# Mutating an antibody Fv against an Entamoeba protein

The target was a putative vacuolar protein sorting-associated protein from Entamoeba invadens IP1.

Target sequence: MEEIVVPLKISVVGNANVGKTSIIERFVNNKIHDQNVNSIFCALNMKYMVYNKKEIKVVLWDVVRQKQNYDLIFRNTQICLVVFDPHDPKSFEDVHTWIETARKTTTNDVIYVVVCNKVDLANPLVTDEMAQNLCNREKEVTFKMCSAKTGEGVNELFDFVIGKICDNDVLFEHLYQQQLEYQQNAQPRDLTNDYSVCRII

Starting Fv, numbered sequentially along each chain: VH: EVHLLESGGNLVQPGGSLRLSCAASGFTVSRSPMSWVRQAPGKGLEWVSGVRLSLSFTDYADAVKGRFTITRDNSKNTLYLQMNSLRAEDTAIYYCAKVKIKRYKINLDSWGQGTLVTVSS VL: DIQMTQSPSSLSASVGDRVTITCQASQDIKSYVAWYQQKPGKAPELRIYDASSLNTGVPSRFSGSGSGTDFTFTISSLQPEDIATYYCQQQKNLILTFGPGTKVDIK

Computed backbone of the complex, before any changes:
Amino acid sequence: MEEIVVPLKISVVGNANVGKTSIIERFVNNKIHDQNVNSIFCALNMKYMVYNKKEIKVVLWDVVRQKQNYDLIFRNTQICLVVFDPHDPKSFEDVHTWIETARKTTTNDVIYVVVCNKVDLANPLVTDEMAQNLCNREKEVTFKMCSAKTGEGVNELFDFVIGKICDNDVLFEHLYQQQLEYQQNAQPRDLTNDYSVCRII
Amino acid sequence: EVHLLESGGNLVQPGGSLRLSCAASGFTVSRSPMSWVRQAPGKGLEWVSGVRLSLSFTDYADAVKGRFTITRDNSKNTLYLQMNSLRAEDTAIYYCAKVKIKRYKINLDSWGQGTLVTVSS
Amino acid sequence: DIQMTQSPSSLSASVGDRVTITCQASQDIKSYVAWYQQKPGKAPELRIYDASSLNTGVPSRFSGSGSGTDFTFTISSLQPEDIATYYCQQQKNLILTFGPGTKVDIK
């Protein structure tokens, strides 16, 4: 019997220049670019891990701002990270819109985390109190803070979201069963699925 | 079509042992989580044990933990329940059930007809 | 563990009556409740899952509703073949728990 590696899809959304790609790169590679790199494409980033003897593949989807295919970005996602920059009030104002867009495209059982990035920078225009108040008004939305630049809070963020899936025995069993069925029915050459990467610029 | 057929129920004395079998057809037991549920005479349903797909983990109700063992035999497409140190309160009809999970939700979508276990002196 | 309770423990109604059974969970389980029908001498059968979704082949006179901790199972027009005991089951944990059951009889 072949081992089953369970894919966990995490969608990462938010306005341009909030640091979505940098958070992903920090988690996947434990690195960050010193340059502010904008992502305008759908990116497939993967990290193989073992969590309490469970073999998993964390698959991160970075939203492309232009020509976004929300069906593809949110299809089969377990977790939606909504990232904002506390020095860009428009990125915070748009958090609600990102959550509502995702809810229209997904089921009601997706886990939402609002992520305040760039906490290493002084004098934020969006305070922690403002962000927590927004999350309190949204049902079942958690607030987290990080800096992709320094690494502060990034491991804690991903430990939290991975634990929400892997420590839920019913959900993990469901994902395991789905992956087993997928591998039975997959053609040998076509091992790609909803996790295809669109890197176009 | 999914079918489940339990067997092995019998009259046993307290402290005795018994092995129940559940023969499956219409699906493979290696590809579904499976469960045993019992019902004492005139009483409600009580979950007893389950076996997962992931790592073949097993789960037990507190009342049977340490005394009962659930196993699969994939070559015979059969689920077993080994029952040791039986007590009068284990007297029940024992049902085998196929577990259905849809995202966050678990139910028992197919049941056998049950096999009667009587524990009495 | 999630405890489930049911009301009433039994009821009698006439053919054609609307029958309502309630079920309560000890904690918030969203819409994660299933309902089983057990006819006398038979194994239980799944009728409703996810609070309100009918299982395949279930007559439309059966319905379910509720969320959180309070759930309702309804037969809109009771038929003789609906004589059974009905059980709710929480769908949230792999350690399954059932309500104590509601016996439905015809007057």

Every structure and effect on binding described here was computed rather than measured.

## Mutant 1

Predicted affinity for VH I101Y+I106W with VL K30N+K92I was severely compromised. In the starting design, VH Ile101 lay against target Glu173 and His174, VL Lys30 formed a salt bridge with target Glu140, and the other two residues grazed target Val170. The mutant could not be placed reliably, so crowding and a lost charge pair were only possible explanations.

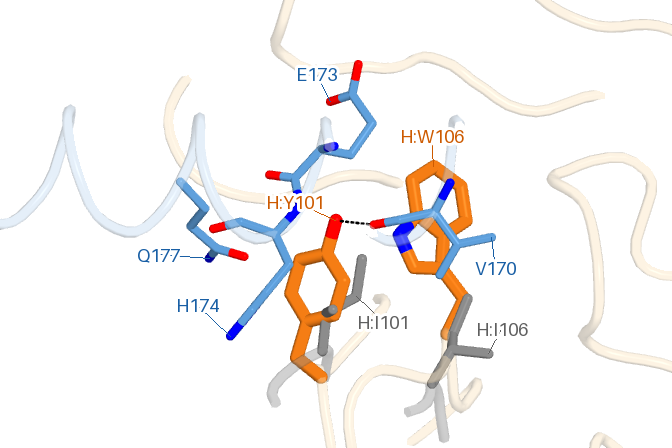
VH I101Y+I106W near target Val170, Glu173 and His174, with old side chains gray, new ones orange and target residues blue. Throughout, dashed lines are the polar contacts of just the one model drawn; the text goes by what most predictions agree on, which may be fewer bonds.

## Mutant 2

VH L55F+Y104L, applied to the starting design, yielded roughly equivalent predicted binding and was not kept. VH Phe55 traded leucine's contact with target Lys53 for Lys54, Glu55, Phe172 and Tyr176. VH Leu104 lacked tyrosine's hydrogen bond to the target Asp109 backbone, and the VL Lys30 salt bridge disappeared. Gains and losses may have cancelled.

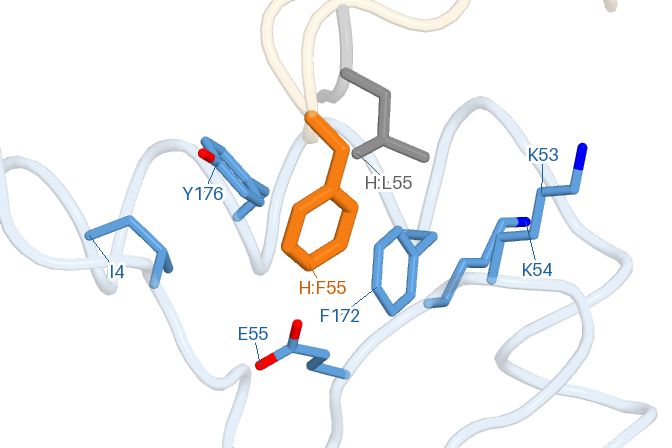
VH L55F beside target Lys53, Lys54, Glu55, Phe172 and Tyr176.

## Mutant 3

VH L53K+S54M+K102L pushed predicted binding sharply downward, leaving no dependable model of the complex. VH Leu53 had packed against target Tyr176 and Gln177, VH Ser54 had hydrogen-bonded to target Glu173, and VH Lys102 had been peripheral. Longer side chains at VH 53 and 54 may have fitted poorly against this helix.

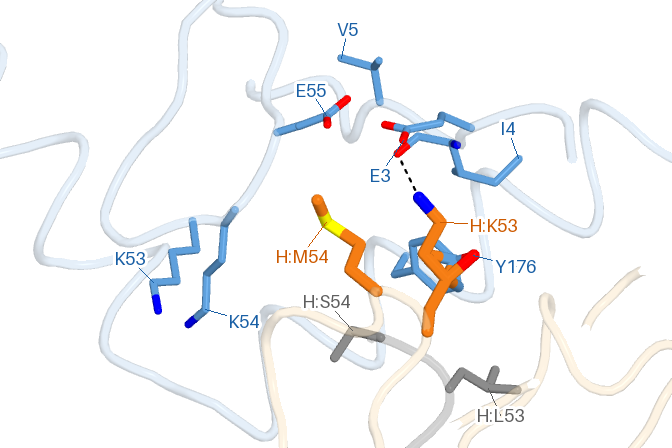
VH L53K+S54M near target Lys53, Lys54 and Tyr176.

## Mutant 4

As a result of VH S32N+P33V+S54V, predicted affinity was gained, and this became the best design so far. VH Asn32 hydrogen-bonded to target Gln177, where serine had made no steady contact, and VH Val33 preserved packing against target Glu173.

VH Val54 gave up serine's side-chain hydrogen bond to target Glu173 but kept the backbone one, and its packing spread from target Phe172 and Tyr176 to include Lys54 and Glu173. A compact hydrophobic group plausibly suited this aromatic patch, although no mutation was tested alone.

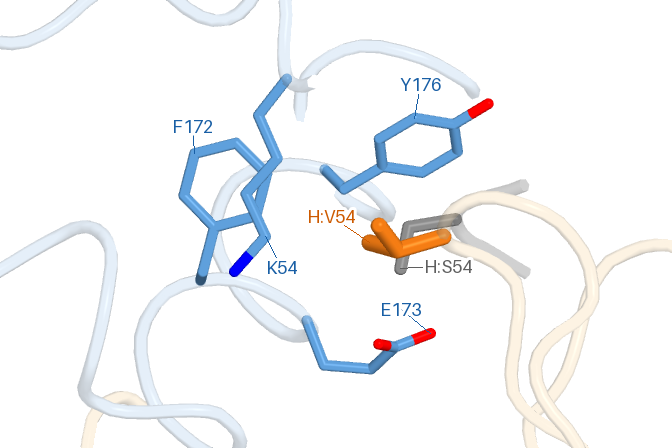
VH S54V among target Lys54, Phe172, Glu173 and Tyr176.

## Mutant 5

Following VH N32K+V33H+V54K, the complex showed greatly impaired predicted binding. VH Lys32 lost the hydrogen bond to target Gln177, while VH His33 added one to target Glu173. VH Lys54 formed a salt bridge with target Glu3 but left Phe172 and Glu173. The new polar contacts apparently could not replace a close fit against the helix.

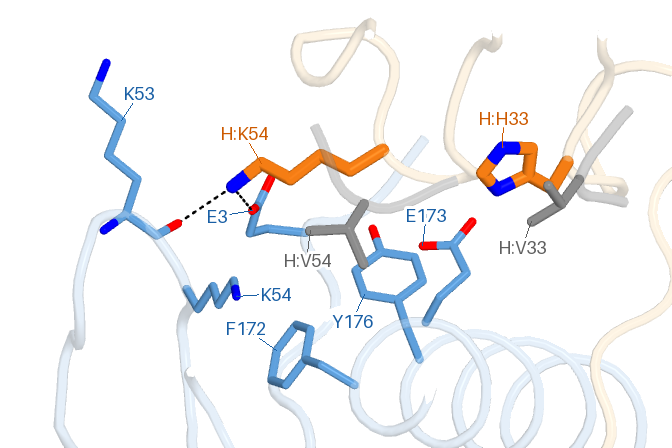
VH V33H+V54K with target Glu3, Phe172, Glu173 and Tyr176.

## Mutant 6

Computationally, the binder carrying VH L53H+V54A+I106T and VL K92R bound far less favorably than the best design so far. Its position on the target was uncertain. All three VH mutations reduced hydrophobic character, possibly weakening the packing around target Val170, Phe172 and Tyr176.

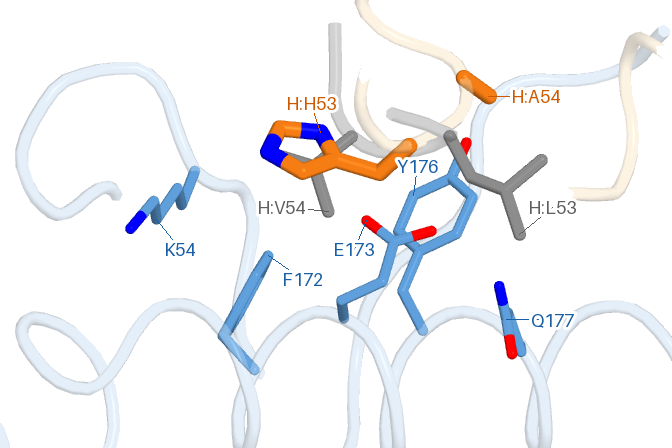
VH L53H+V54A near target Phe172, Glu173, Tyr176 and Gln177.

## Mutant 7

Predicted affinity for VH R52Y+L55V was compromised. VH Arg52 had formed a salt bridge with target Asp169, whereas tyrosine only brushed target Glu173. VH Val55 gained contacts with both acidic residues, but these seemingly did not make up for the missing positive charge.

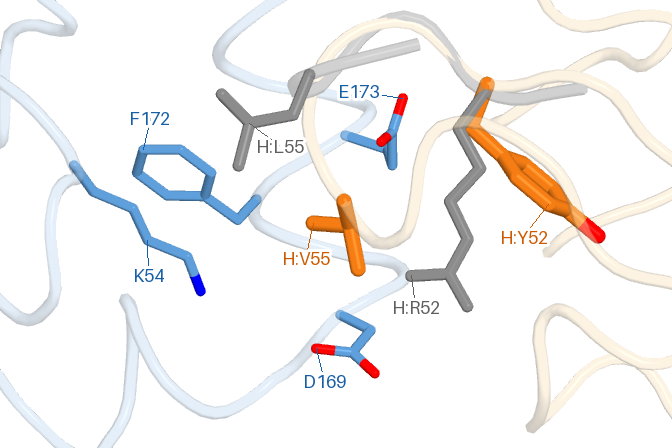
VH R52Y+L55V near target Asp169 and Glu173, with the old binder laid onto the new pose.

## Mutant 8

VH R31K+V54D+L55F+Y104F yielded a much looser predicted binder, with no trustworthy placement. VH Asp54 would have put a negative charge beside target Glu173, and VH Phe104 lacked the hydroxyl for bonding to the target Asp109 backbone. Either could have contributed, as could the other two mutations.

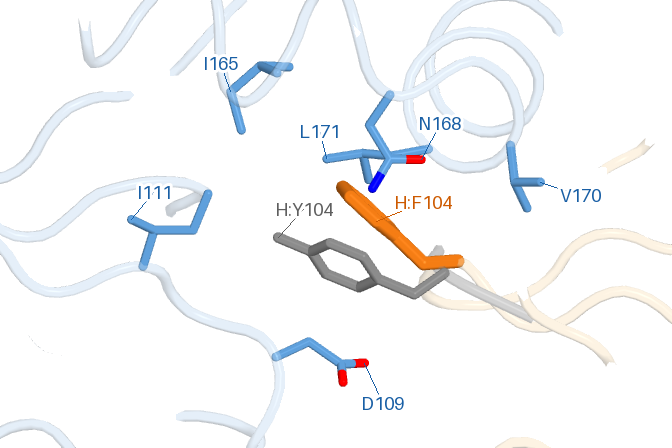
VH Y104F near target Asp109, Asn168 and Leu171, with the mutant laid onto the earlier design's pose.

## Mutant 9

VH L53F with VL L94N drove predicted binding steeply downward, and the new contacts could not be assigned. VH Leu53 had rested on target Tyr176 and Gln177, and VL Leu94 on target Asp169 and Val170. A rigid ring at one site or a polar amide at the other may have spoiled that packing.

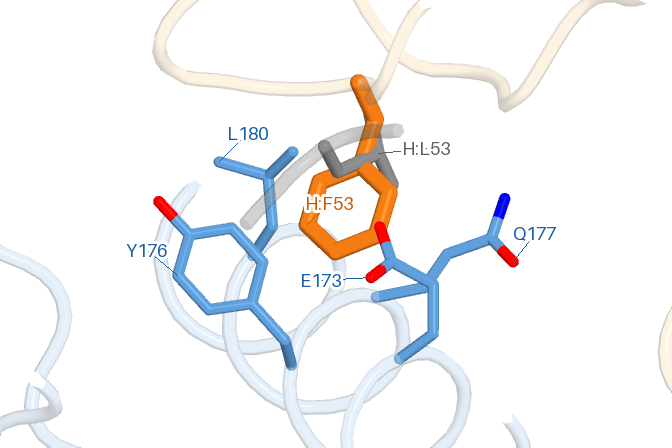
VH L53F near target Tyr176 and Gln177, with the mutant laid onto the earlier design's pose.

## Mutant 10

As a result of VH Y104M with VL N93L, predicted affinity was neither clearly gained nor lost, and the mutations were dropped. VH Met104 kept contact with target Leu171 but lost Asp109 and Asn168, while VL position 93 stayed marginal. As in mutant 2, this suggested that tyrosine's hydrogen bond was dispensable.

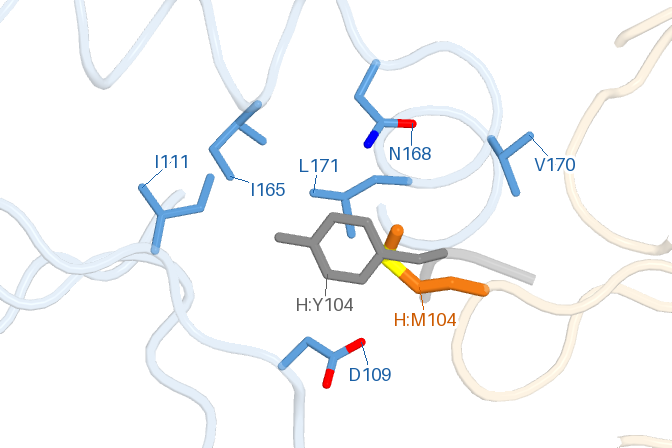
VH Y104M beside target Asp109, Asn168 and Leu171.

## Mutant 11

Following VH R31N+V54S with VL Y32S, modelled binding was heavily impaired. VH Asn31 retained arginine's hydrogen bonds. VH Ser54 regained its side-chain bond to target Glu173 but packed less widely than valine, and VL Ser32 lost tyrosine's hydrogen bond to target Asp109. Those two losses seemed the likelier causes.

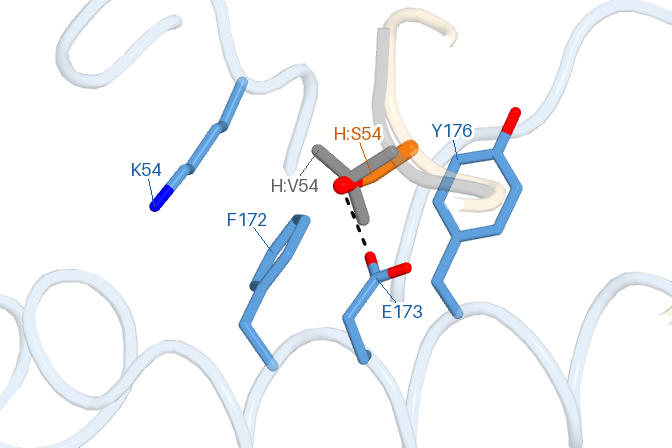
VH V54S among target Lys54, Phe172, Glu173 and Tyr176.

## Mutant 12

Computationally, the binder carrying VH R31N+F57T bound more favorably than the best design so far and replaced it. VH Asn31 kept the hydrogen bonds to target Gln177 and Gln184 and the contact with Leu180, but no longer packed against Gln184. Neither residue at VH 57 touched the target steadily, and a few contacts elsewhere vanished. The contacts did not explain the gain.

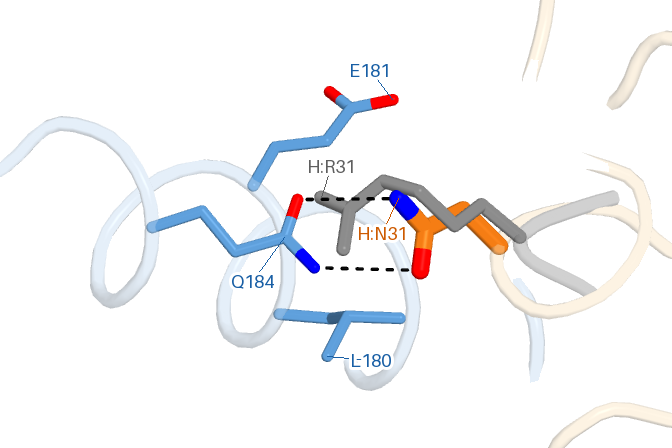
VH R31N beside target Leu180, Glu181 and Gln184.

## Mutant 13

Predicted affinity for VH R52K+V54Y+I101N+I106E was badly compromised, and no reliable complex emerged. The mutations replaced the arginine paired with target Asp169 and three aliphatic residues lying along the helix from target Val170 to Tyr176. Extra bulk, polarity or negative charge probably suited that stretch poorly.

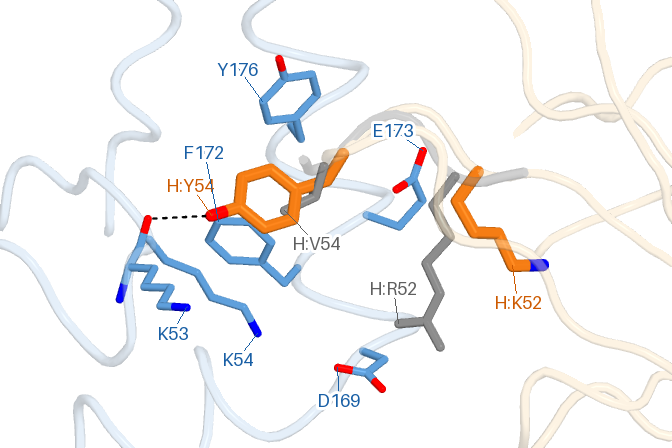
VH R52K+V54Y near target Asp169, Phe172, Glu173 and Tyr176.

## Mutant 14

VH L53Y with VL K30Y yielded a far looser predicted binder whose placement was unresolved. VH Leu53, next to target Tyr176 and Gln177, again gave way to a ring, and VL Tyr30 could not form a salt bridge with target Glu140. The two effects could not be separated.

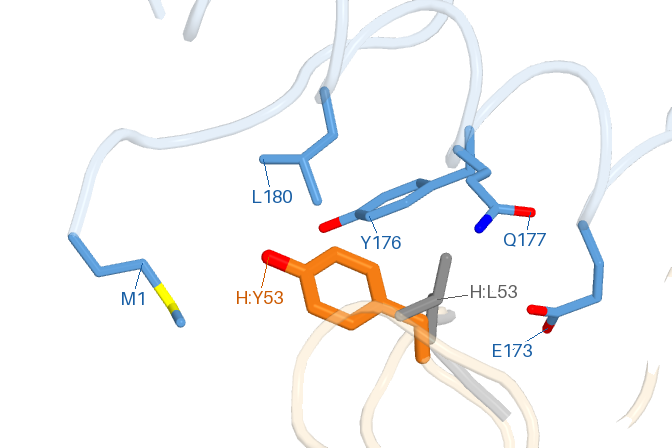
VH L53Y near target Glu173, Tyr176, Gln177 and Leu180.

## Mutant 15

VH S30V with VL L94Y pushed predicted binding downward. VL Tyr94 touched the same target residues as leucine, while VH Val30 lost serine's faint contact with target Leu180. Neighboring VH Asn31 lost its backbone hydrogen bond to target Gln177, hinting at an unfavorable loop shift.

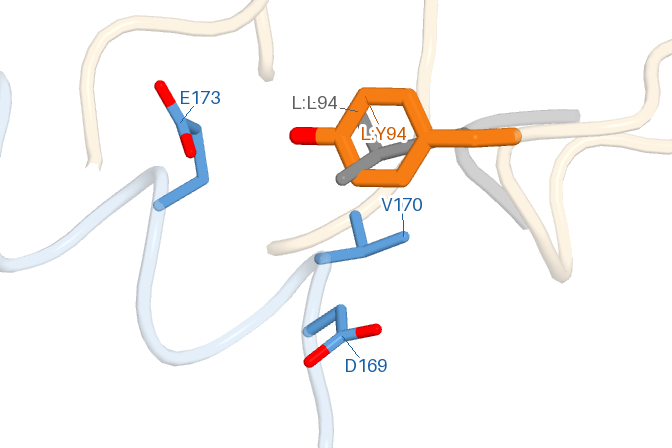
VL L94Y beside target Asp169, Val170 and Glu173.

## Mutant 16

As a result of VH L55F+K102L+I106V with VL N55Y, predicted affinity was gained, and all four mutations were kept. VH Phe55 reached target Lys54 as well as Lys53, perhaps because its broad ring suited their long hydrocarbon stems. VH Val106 stayed against target Val170, now joined by VH Ile101. VH Leu102 and VL Tyr55 made no steady contact, though indirect contributions remained possible.

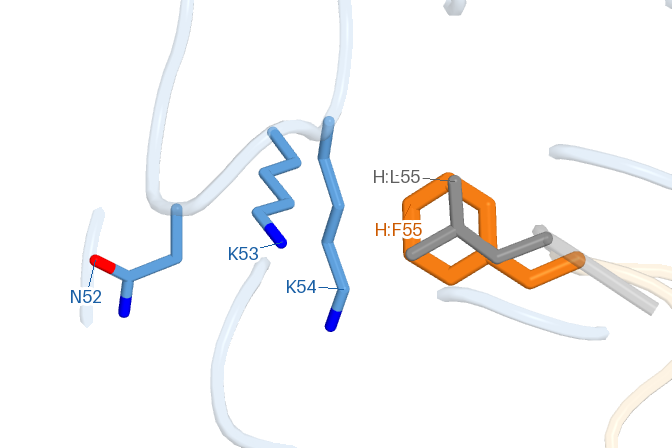
VH L55F beside target Asn52, Lys53 and Lys54.

## What the predictions favored

Mutant 16 was the best design overall, with far better predicted binding than the start. It carried VH R31N+S32N+P33V+S54V+L55F+F57T+K102L+I106V and VL N55Y.

Final sequence: VH: EVHLLESGGNLVQPGGSLRLSCAASGFTVSNNVMSWVRQAPGKGLEWVSGVRLVFSTTDYADAVKGRFTITRDNSKNTLYLQMNSLRAEDTAIYYCAKVKILRYKVNLDSWGQGTLVTVSS VL: DIQMTQSPSSLSASVGDRVTITCQASQDIKSYVAWYQQKPGKAPELRIYDASSLYTGVPSRFSGSGSGTDFTFTISSLQPEDIATYYCQQQKNLILTFGPGTKVDIK

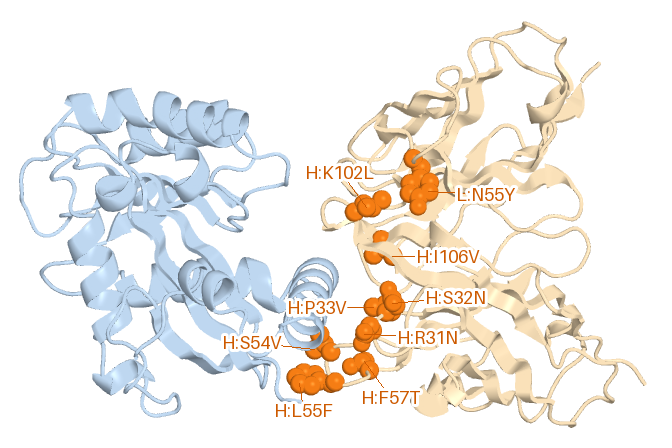
The final complex, with the target pale blue, the binder pale orange and side chains that differ from the start as orange spheres.

The predictions favored aliphatic side chains along the target helix from Asp169 to Gln177, supplied by VH Val33, Leu53, Val54, Ile101 and Val106 and VL Leu94. Around them, they favored amides at VH 31 and 32 for hydrogen bonds to target Gln184 and Gln177, and positive charges at VH 52, VH 105 and VL 30 facing target Asp109, Asp169 and Glu140 on the acidic parts of the surface. Phenylalanine fitted VH 55 beside the target lysines, and VH 104 tolerated tyrosine, leucine or methionine against target Leu171.

They disfavored mutants that replaced VH Arg52, Leu53, Val54 or Ile101, or VL Lys30 or Leu94, or that put a bulky or polar residue at VH 106. Because mutations always came in groups, each positional preference remained an inference.